Q: The target is a DUF4359 domain-containing protein from Cyanophyceae.

Target sequence: MKLQTVLIVGIAIAGIMATTNPSKERYVEYATEQFSETGKNSLCAGDNIPIAVQQSCKFVISQGKVALKPVIGNATKQQNFGLFSLYETDMPNKKITTLAAFGNFFMFK

Starting minibinder: SPWNSPSAMEEARKYYRKYRKEFRKLLKLYKKLKKEGSASPETLNGIKTALKAMAFVLDPLAGPDGENFEAQVDAL

Computed backbone of the complex, before any changes:
């Protein structure tokens, strides 16, 4: 690949990354949904849990999701590197770090 | 679209107070039924599952200096 082609492609990638660096608002929506799904999958699923109990468990978590969104937002800090961001959400007993790039989120656990 | 508006935080506090009250009622019911030996293991497990779900929501709402609900369920 010619040196000129590598430089042009690199500039184009940087431009795309800068324009698709996800906002804190988008992250908070994503993180709230991930928190809800994690809770449902870890607490409400099980062979020894009757279906009615599983549904009640999921309902409790889904109702709490609405209240959690502003709390998650207030607990979140953005480190904006221009081309991408790191989001850190500080929850009790847990610190969640997420890479935000190319319009997407990659949560580290 | 500010997720940290005063009204959004007020709604979060209302949910916290309501679920904390319901959690405490359900926790007392679990302890009573277990002490009496009047409930099946399946019933006790179902109530405990609900308590775990409530604690999962309540702990982040309580904040860093708040009550630890997961620990109360784990002690059952």
């Amino acid at each position: 690949m010619k040196l000129q082609t590598v430089l042009i492609v690199g500039i184009a990638i940087a431009g795309i990354m800068a324009t698709t660096n996800p906002s804190k608002e988008r992250y908070v929506e994503y993180a709230t949904e991930q928190f809800s799904e994690t809770g449902k999958n870890s607490l409400c699923a099980g062979d020894n849990i009757p279906i009615a109990v599983q549904q009640s468990c999921k309902f409790v978590i889904s109702q709490g999701k609405v209240a959690l969104k502003p709390v998650i937002g207030n607990a979140t800090k953005q480190q904006n590197f221009g081309l991408f961001s790191l989001y850190e959400t500080d929850m009790p007993n847990k610190k969640i770090t997420t890479l935000a790039a190319f319009g997407n989120f990659f949560m580290f656990k | 679209s500010p997720w940290n508006s005063p009204s959004a935080m007020e709604e979060a506090r209302k949910y916290y107070r309501k679920y904390r009250k319901e959690f405490r009622k359900l926790l007392k019911l679990y302890k009573k039924l277990k002490k009496e030996g009047s409930a099946s293991p399946e019933t006790l497990n179902g109530i405990k599952t609900a308590l775990k779900a409530m604690a999962f929501v309540l702990d982040p709402l309580a904040g860093p200096d708040g009550e630890n609900f997961e620990a109360q369920v784990d002690a059952l």

All effects on binding described here, like the structures, come from a prediction model and not from laboratory measurements.

Trial 1 makes the binder mutations W3E, M9Y and P60I. What happens?

A: Loop residue W3 starts against target K24, V28 and G73. M9, in helix 1, touches target P70, and P60, in helix 2, meets target F35, L68 and M91. Predicted affinity falls sharply, and the variant cannot be placed reliably on the target. Losing the tryptophan ring or reshaping either nonpolar contact could be responsible. The starting design remains the baseline.

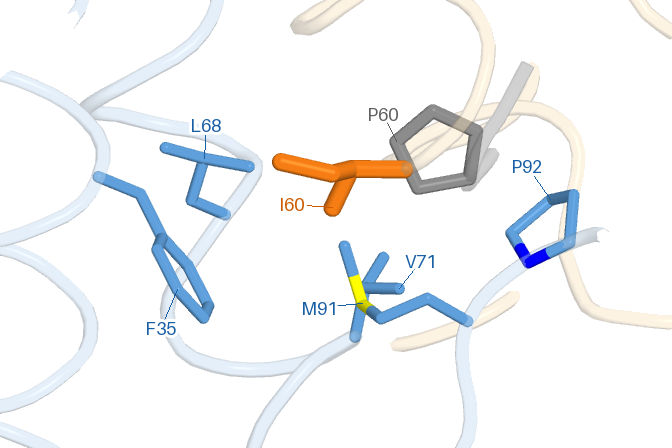
P60I is shown with target F35, L68 and M91, with the old side chain gray, the new one orange and target residues blue. Throughout, dashed lines are the polar contacts of just the one model drawn; the discussion ignores those that don't recur across predictions.

Q: What about Y15M, F56I and V57W in trial 2?

A: Y15, in helix 1, rests on target A67. In helix 2, F56 sits among target F35, G39, L43 and I61, while V57 meets target I61 and G64. Predicted binding is greatly reduced, with no dependable arrangement of the complex. Tryptophan may be too bulky so close to the target helix, though two aromatic contacts are replaced as well.

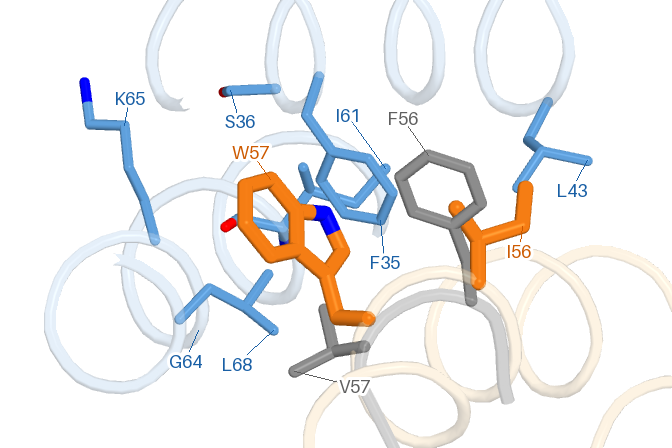
V57W and F56I are laid onto the earlier design's pose, near target F35, L43, I61 and G64.

Q: Trial 3 combines A8K, Y15S and A53M. Where do these sit?

A: In helix 1, A8 touches target P70 and Y15 touches target A67. A53, in helix 2, lies against target C57, V60 and I61. Predicted affinity falls steeply, and the binder's position becomes uncertain. The alanines may occupy spaces too tight for long side chains, and serine offers less surface than tyrosine.

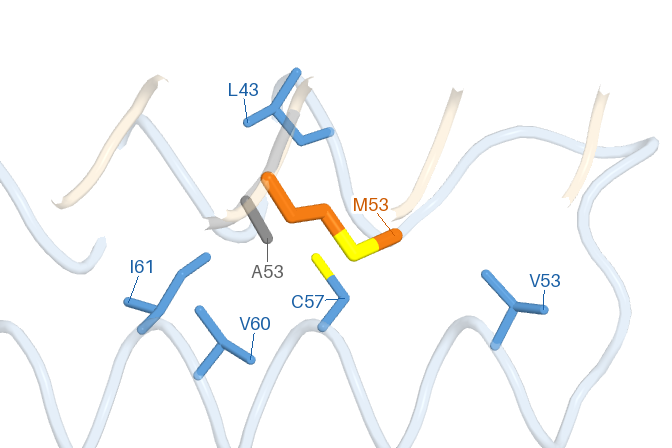
A53M appears beside target C57, V60 and I61.

Q: How does trial 4 fare with M9L, M54L and F56L?

A: M9 contacts target P70, M54 in helix 2 grazes target V60, and F56 fills the target patch around F35 and L43. Predicted binding is much reduced, leaving no trustworthy contacts to examine. All three positions stay hydrophobic, which suggests that shape matters too.

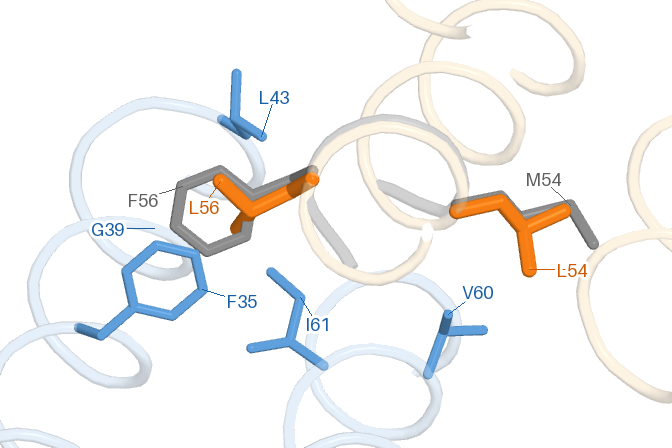
F56L and M54L are drawn with target F35, L43, V60 and I61.

Q: What do E22D and T49I do in trial 5?

A: E22, in helix 1, has no lasting contact with the target, while T49, in helix 2, touches target V53 and C57. Predicted affinity rises, and both mutations enter the baseline. Binder I49 keeps those contacts and also reaches the target's own I49, whereas D22 stays off the interface. Replacing a hydroxyl with more hydrocarbon plausibly suits this nonpolar patch, although the mutations are not tested separately.

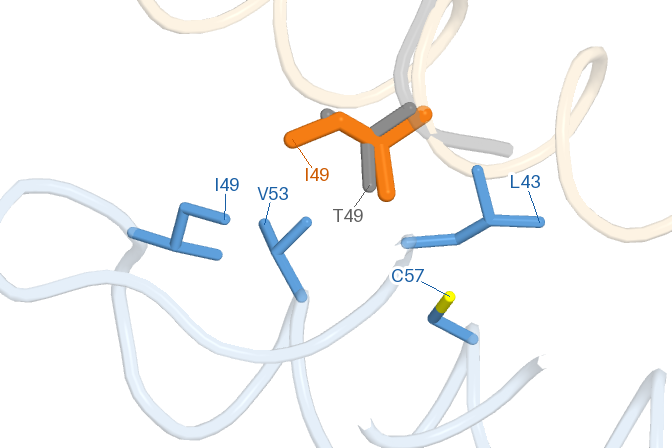
Binder T49I is shown with target I49, V53 and C57.

Q: Trial 6 brings W3V, G46I and F56I. What follows?

A: In this baseline, W3 lies on target E25, V28, P70 and G73. G46, in helix 2, brushes target V53, and F56 contacts target F35, G39, L43 and I61. There is a large fall in predicted affinity, and no reliable pose emerges. Smaller branched side chains may fail to replace the rings, or isoleucine may crowd position 46.

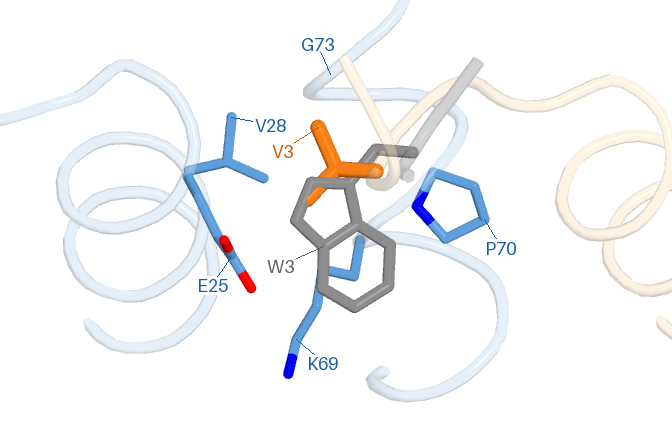
W3V is pictured with target E25, V28, P70 and G73.

Q: And Y19E, L27R and N45K in trial 7?

A: Y19, in helix 1, lightly touches target V60, Q63 and G64. Neither L27 in that helix nor N45 in helix 2 has a steady target partner. Predicted binding is improved, so all three are carried forward. E19 just reaches target V60, K45 brushes target N48, and R27 makes no stable contact. Elsewhere, binder M9 gains target V71. These modest changes do not clearly explain the gain.

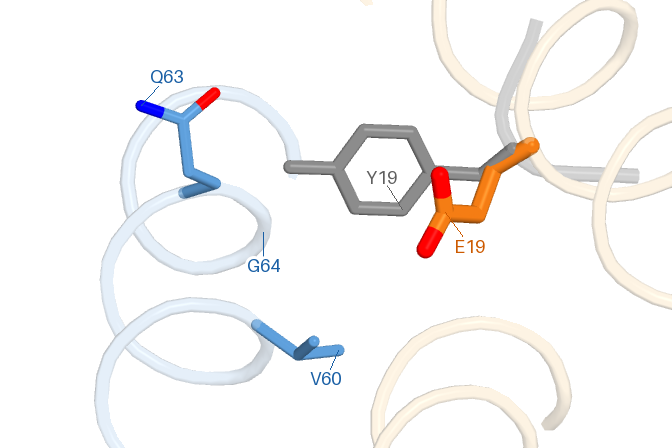
Y19E is shown near target V60, Q63 and G64.

Q: Trial 8 introduces M9Q, A12I and D59L. How does it compare?

A: M9 now touches target P70 and V71, its helix 1 neighbor A12 sits on target A67, and D59 in helix 2 grazes target P92. Predicted affinity falls far below the baseline. Q9 loses its hold, I12 shifts to target P70, and L59 settles on target P92. Binder A8 and Y15 lose target P70 and Q63, respectively. Extra bulk at 12 and polarity at 9 may unseat helix 1.

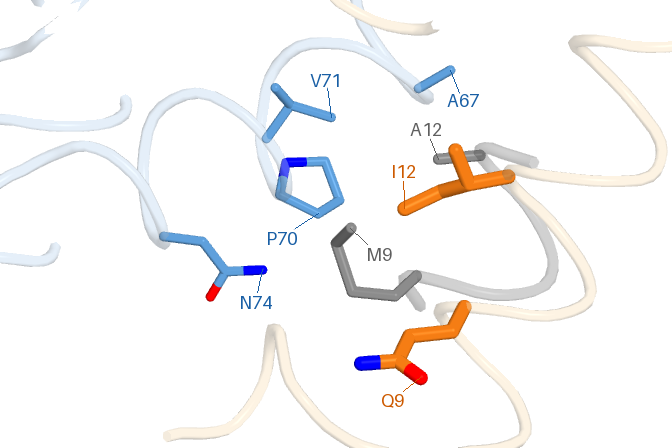
A12I and M9Q appear with target A67, P70 and V71.

Q: What comes of W3V and F56T in trial 9?

A: W3 covers target K24, E25, V28 and G73, and F56 covers target F35, G39, L43 and I61. Predicted binding is reduced. V3 retains only target V28, and T56 only target F35 and L43. Both replacements seem too small to span the surfaces under the rings.

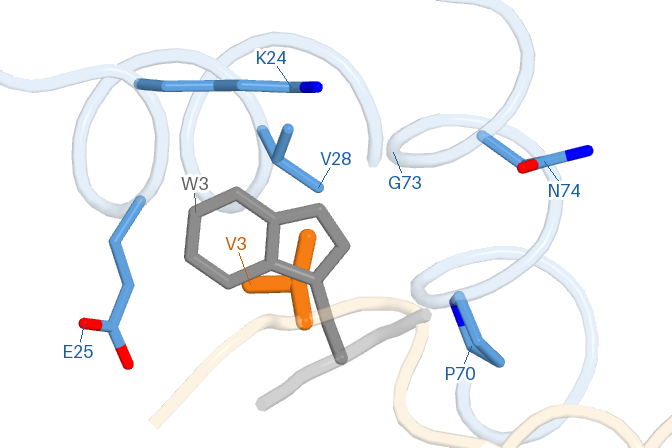
W3V is drawn beside target K24, E25, V28 and G73.

Q: Trial 10 pairs Y15R with L61K. What is the result?

A: Y15 lies along target Q63, G64 and A67, hydrogen bonding to the G64 backbone. L61, in helix 2, meets target A67, L68 and V71. Predicted affinity falls sharply, and the complex has no well-defined pose. Burying lysine's charge among nonpolar residues is probably costly, and losing the tyrosine ring may add to that.

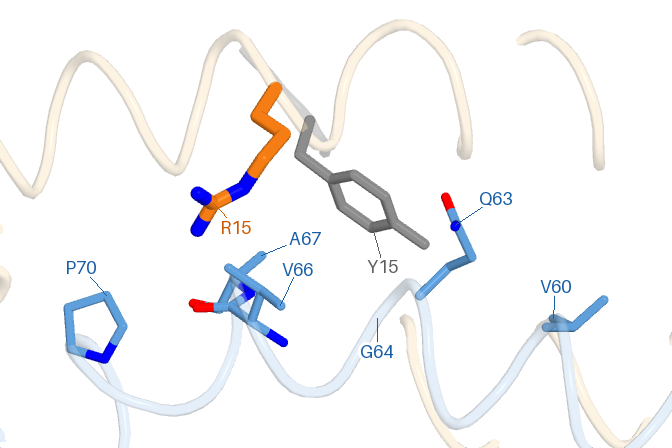
Y15R is laid onto the earlier design's pose, beside target Q63, G64 and A67.

Q: How about W3Y, A50V and E70A in trial 11?

A: W3 rests on target K24, E25, V28 and G73. A50, in helix 2, has no steady contact, and E70, in helix 3, skims target N93. Predicted affinity rises, making this the baseline. Y3 keeps the tryptophan's partners, V50 lightly meets target S56 and V60, and A70 has no regular partner. Binder V57 also picks up target I61. Tyrosine appears sufficient for the loop, and helix 2 may fit more closely, but no single mutation can take the credit.

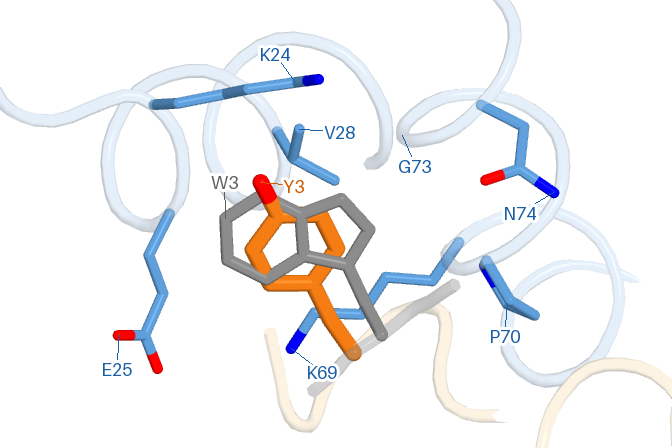
W3Y is shown against target K24, E25, V28 and G73.

Q: Trial 12 makes Y15E, L33A and I49T. What changes?

A: Y15 contacts target Q63, G64 and A67, L33 in helix 1 is off the interface, and binder I49 touches target I49, V53 and C57. Predicted binding is reduced. E15 keeps only target A67, T49 gives up target I49, and A33 stays out of contact. Binder V57 also loses target L68. Thinner nonpolar packing from both helices is a likely cause.

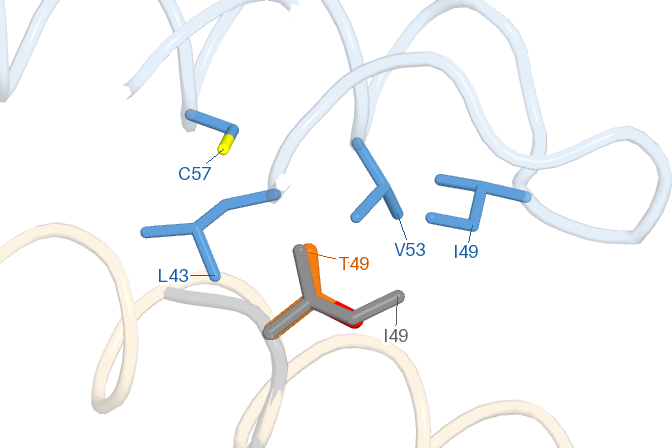
Binder I49T appears with target I49, V53 and C57.

Q: What happens with Y3N, Y15F and F56V in trial 13?

A: Y3 lies on the target patch around V28, Y15 on target Q63, G64 and A67, and F56 on target F35, G39, L43 and I61. Predicted affinity falls. N3 merely grazes target P70, V56 keeps just target F35 and L43, and binder V57 loses target I61 and L68. F15 preserves the tyrosine's contacts, so the rings lost at 3 and 56 are the likelier explanation.

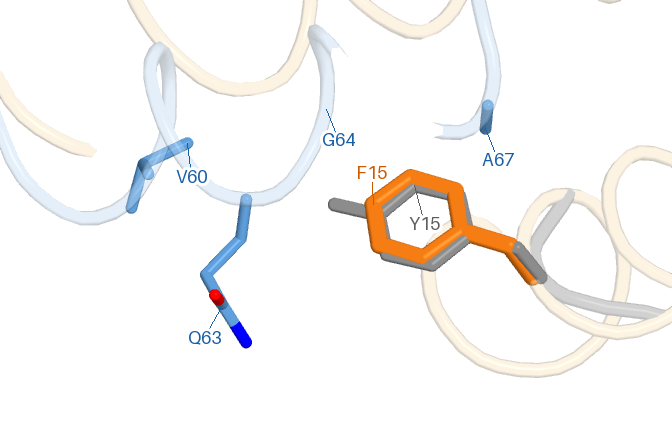
Y15F is pictured with target Q63, G64 and A67.

Q: Trial 14 combines A8F, V50F and M54L. How does it fare?

A: A8 sits on target P70, V50 brushes target S56 and V60, and M54 rests on target V60. Predicted binding is greatly reduced. F8 and L54 keep those partners, F50 presses on target V53, S56 and C57, and binder Y3 gains target P70. However, binder A53 loses target C57 and binder V57 loses target I61. The added rings may prop the helices apart, making local contacts at the expense of central ones.

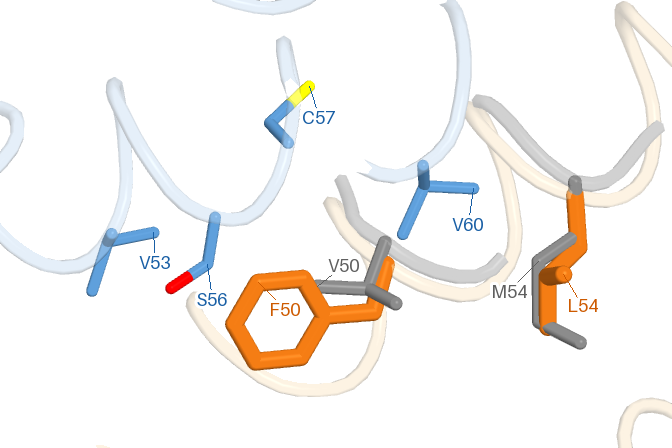
V50F and M54L are shown with target V53, S56, C57 and V60.

Q: And K52M with F56P in trial 15?

A: K52, in helix 2, only skims target L43, beside the patch that F56 fills. Predicted affinity falls a long way, and the binder finds no reliable placement. Proline removes both the aromatic ring and a backbone hydrogen bond donor, so it may distort helix 2 while leaving the patch uncovered.

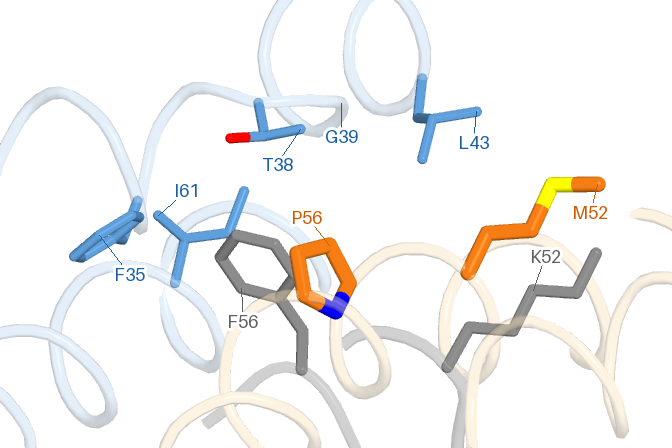
F56P and K52M are drawn near target F35, G39, L43 and I61.

Q: Trial 16 has F56E, D59E and L61F. What do the predictions show?

A: F56 occupies the target patch around F35, D59 grazes target P92, and L61 touches target A67, L68 and V71. Predicted binding is strongly reduced. The binder adopts a different pose, with E56 on target I13, E59 on target V6, and F61 without a steady partner. A charge at 56 probably suits the original hydrophobic site poorly, and the larger residue at 61 may contribute.

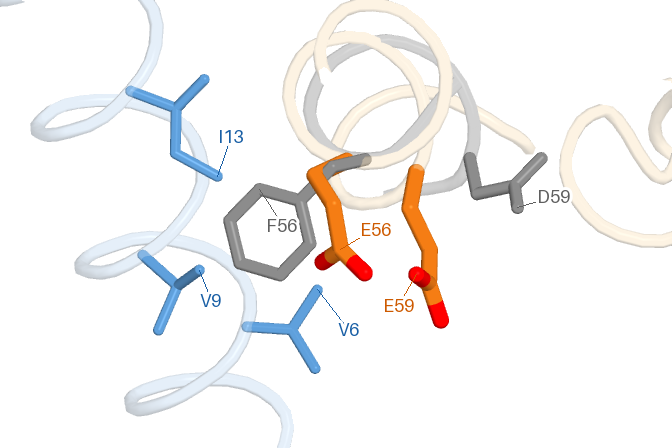
F56E and D59E appear with target V6, V9 and I13, with the old binder laid onto the new pose.

Q: What do K45N and G46S do in trial 17?

A: K45 lightly touches target N48, and G46 does the same with target V53. Predicted binding is essentially unchanged, and the baseline stays. N45 loses its contact, while S46 sits more firmly on target V53. These peripheral positions may tolerate modest changes, or the two effects may cancel.

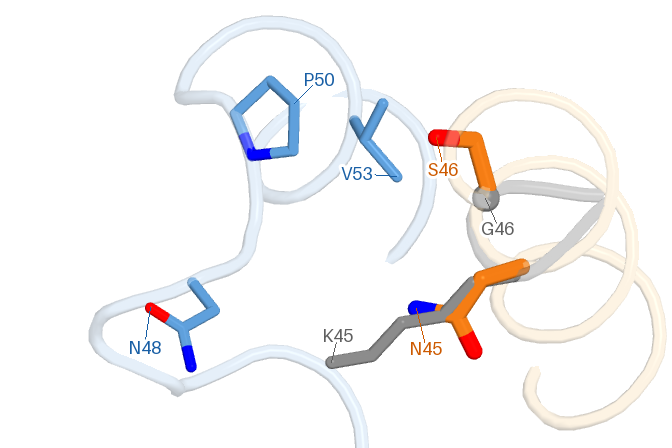
G46S and K45N are shown with target N48, P50 and V53.

Q: Which design is best overall?

A: It is the one from trial 11, carrying W3Y, Y19E, E22D, L27R, N45K, T49I, A50V and E70A. Its predicted binding is greatly improved over the start, and its interface is modelled with confidence.

Final sequence: SPYNSPSAMEEARKYYRKERKDFRKLRKLYKKLKKEGSASPETLKGIKIVLKAMAFVLDPLAGPDGENFAAQVDAL

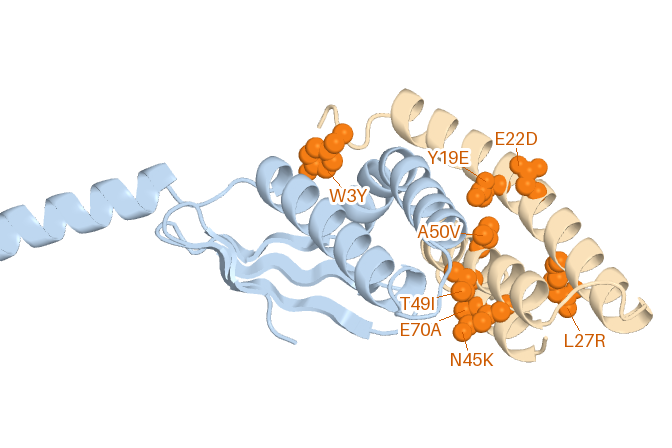
The whole final complex is shown with the target pale blue, the binder pale orange and side chains that differ from the start as orange spheres.

Q: What does this target want from a binder?

A: The predictions favor a closely fitted, mostly hydrophobic face, though each position's preference is inferred from mutations made in groups. On binder helix 2, they favor phenylalanine at 56, against target F35, G39, L43 and I61. Every variant replacing it has lower predicted affinity, even with leucine or isoleucine. Isoleucine at 49 suits target I49, V53 and C57. Compact A53 and V57 fit against the target helix around I61, while P60 and L61 cover the nonpolar surface around target L68.

In the binder's loop, the predictions favor an aromatic residue at 3, tyrosine or tryptophan, over target V28 and G73. Beside it, binder N4 hydrogen bonds to target N74. On helix 1, they favor alanines at 8 and 12, methionine at 9 and a ring at 15, together following the target from Q63 to V71.

They disfavor charge at binder positions 56 and 61, proline at 56, small replacements for the rings, and bulky side chains at 8, 12, 50, 53 and 57. Added nonpolar surface appears to help predicted binding when it is modest and leaves the central packing intact.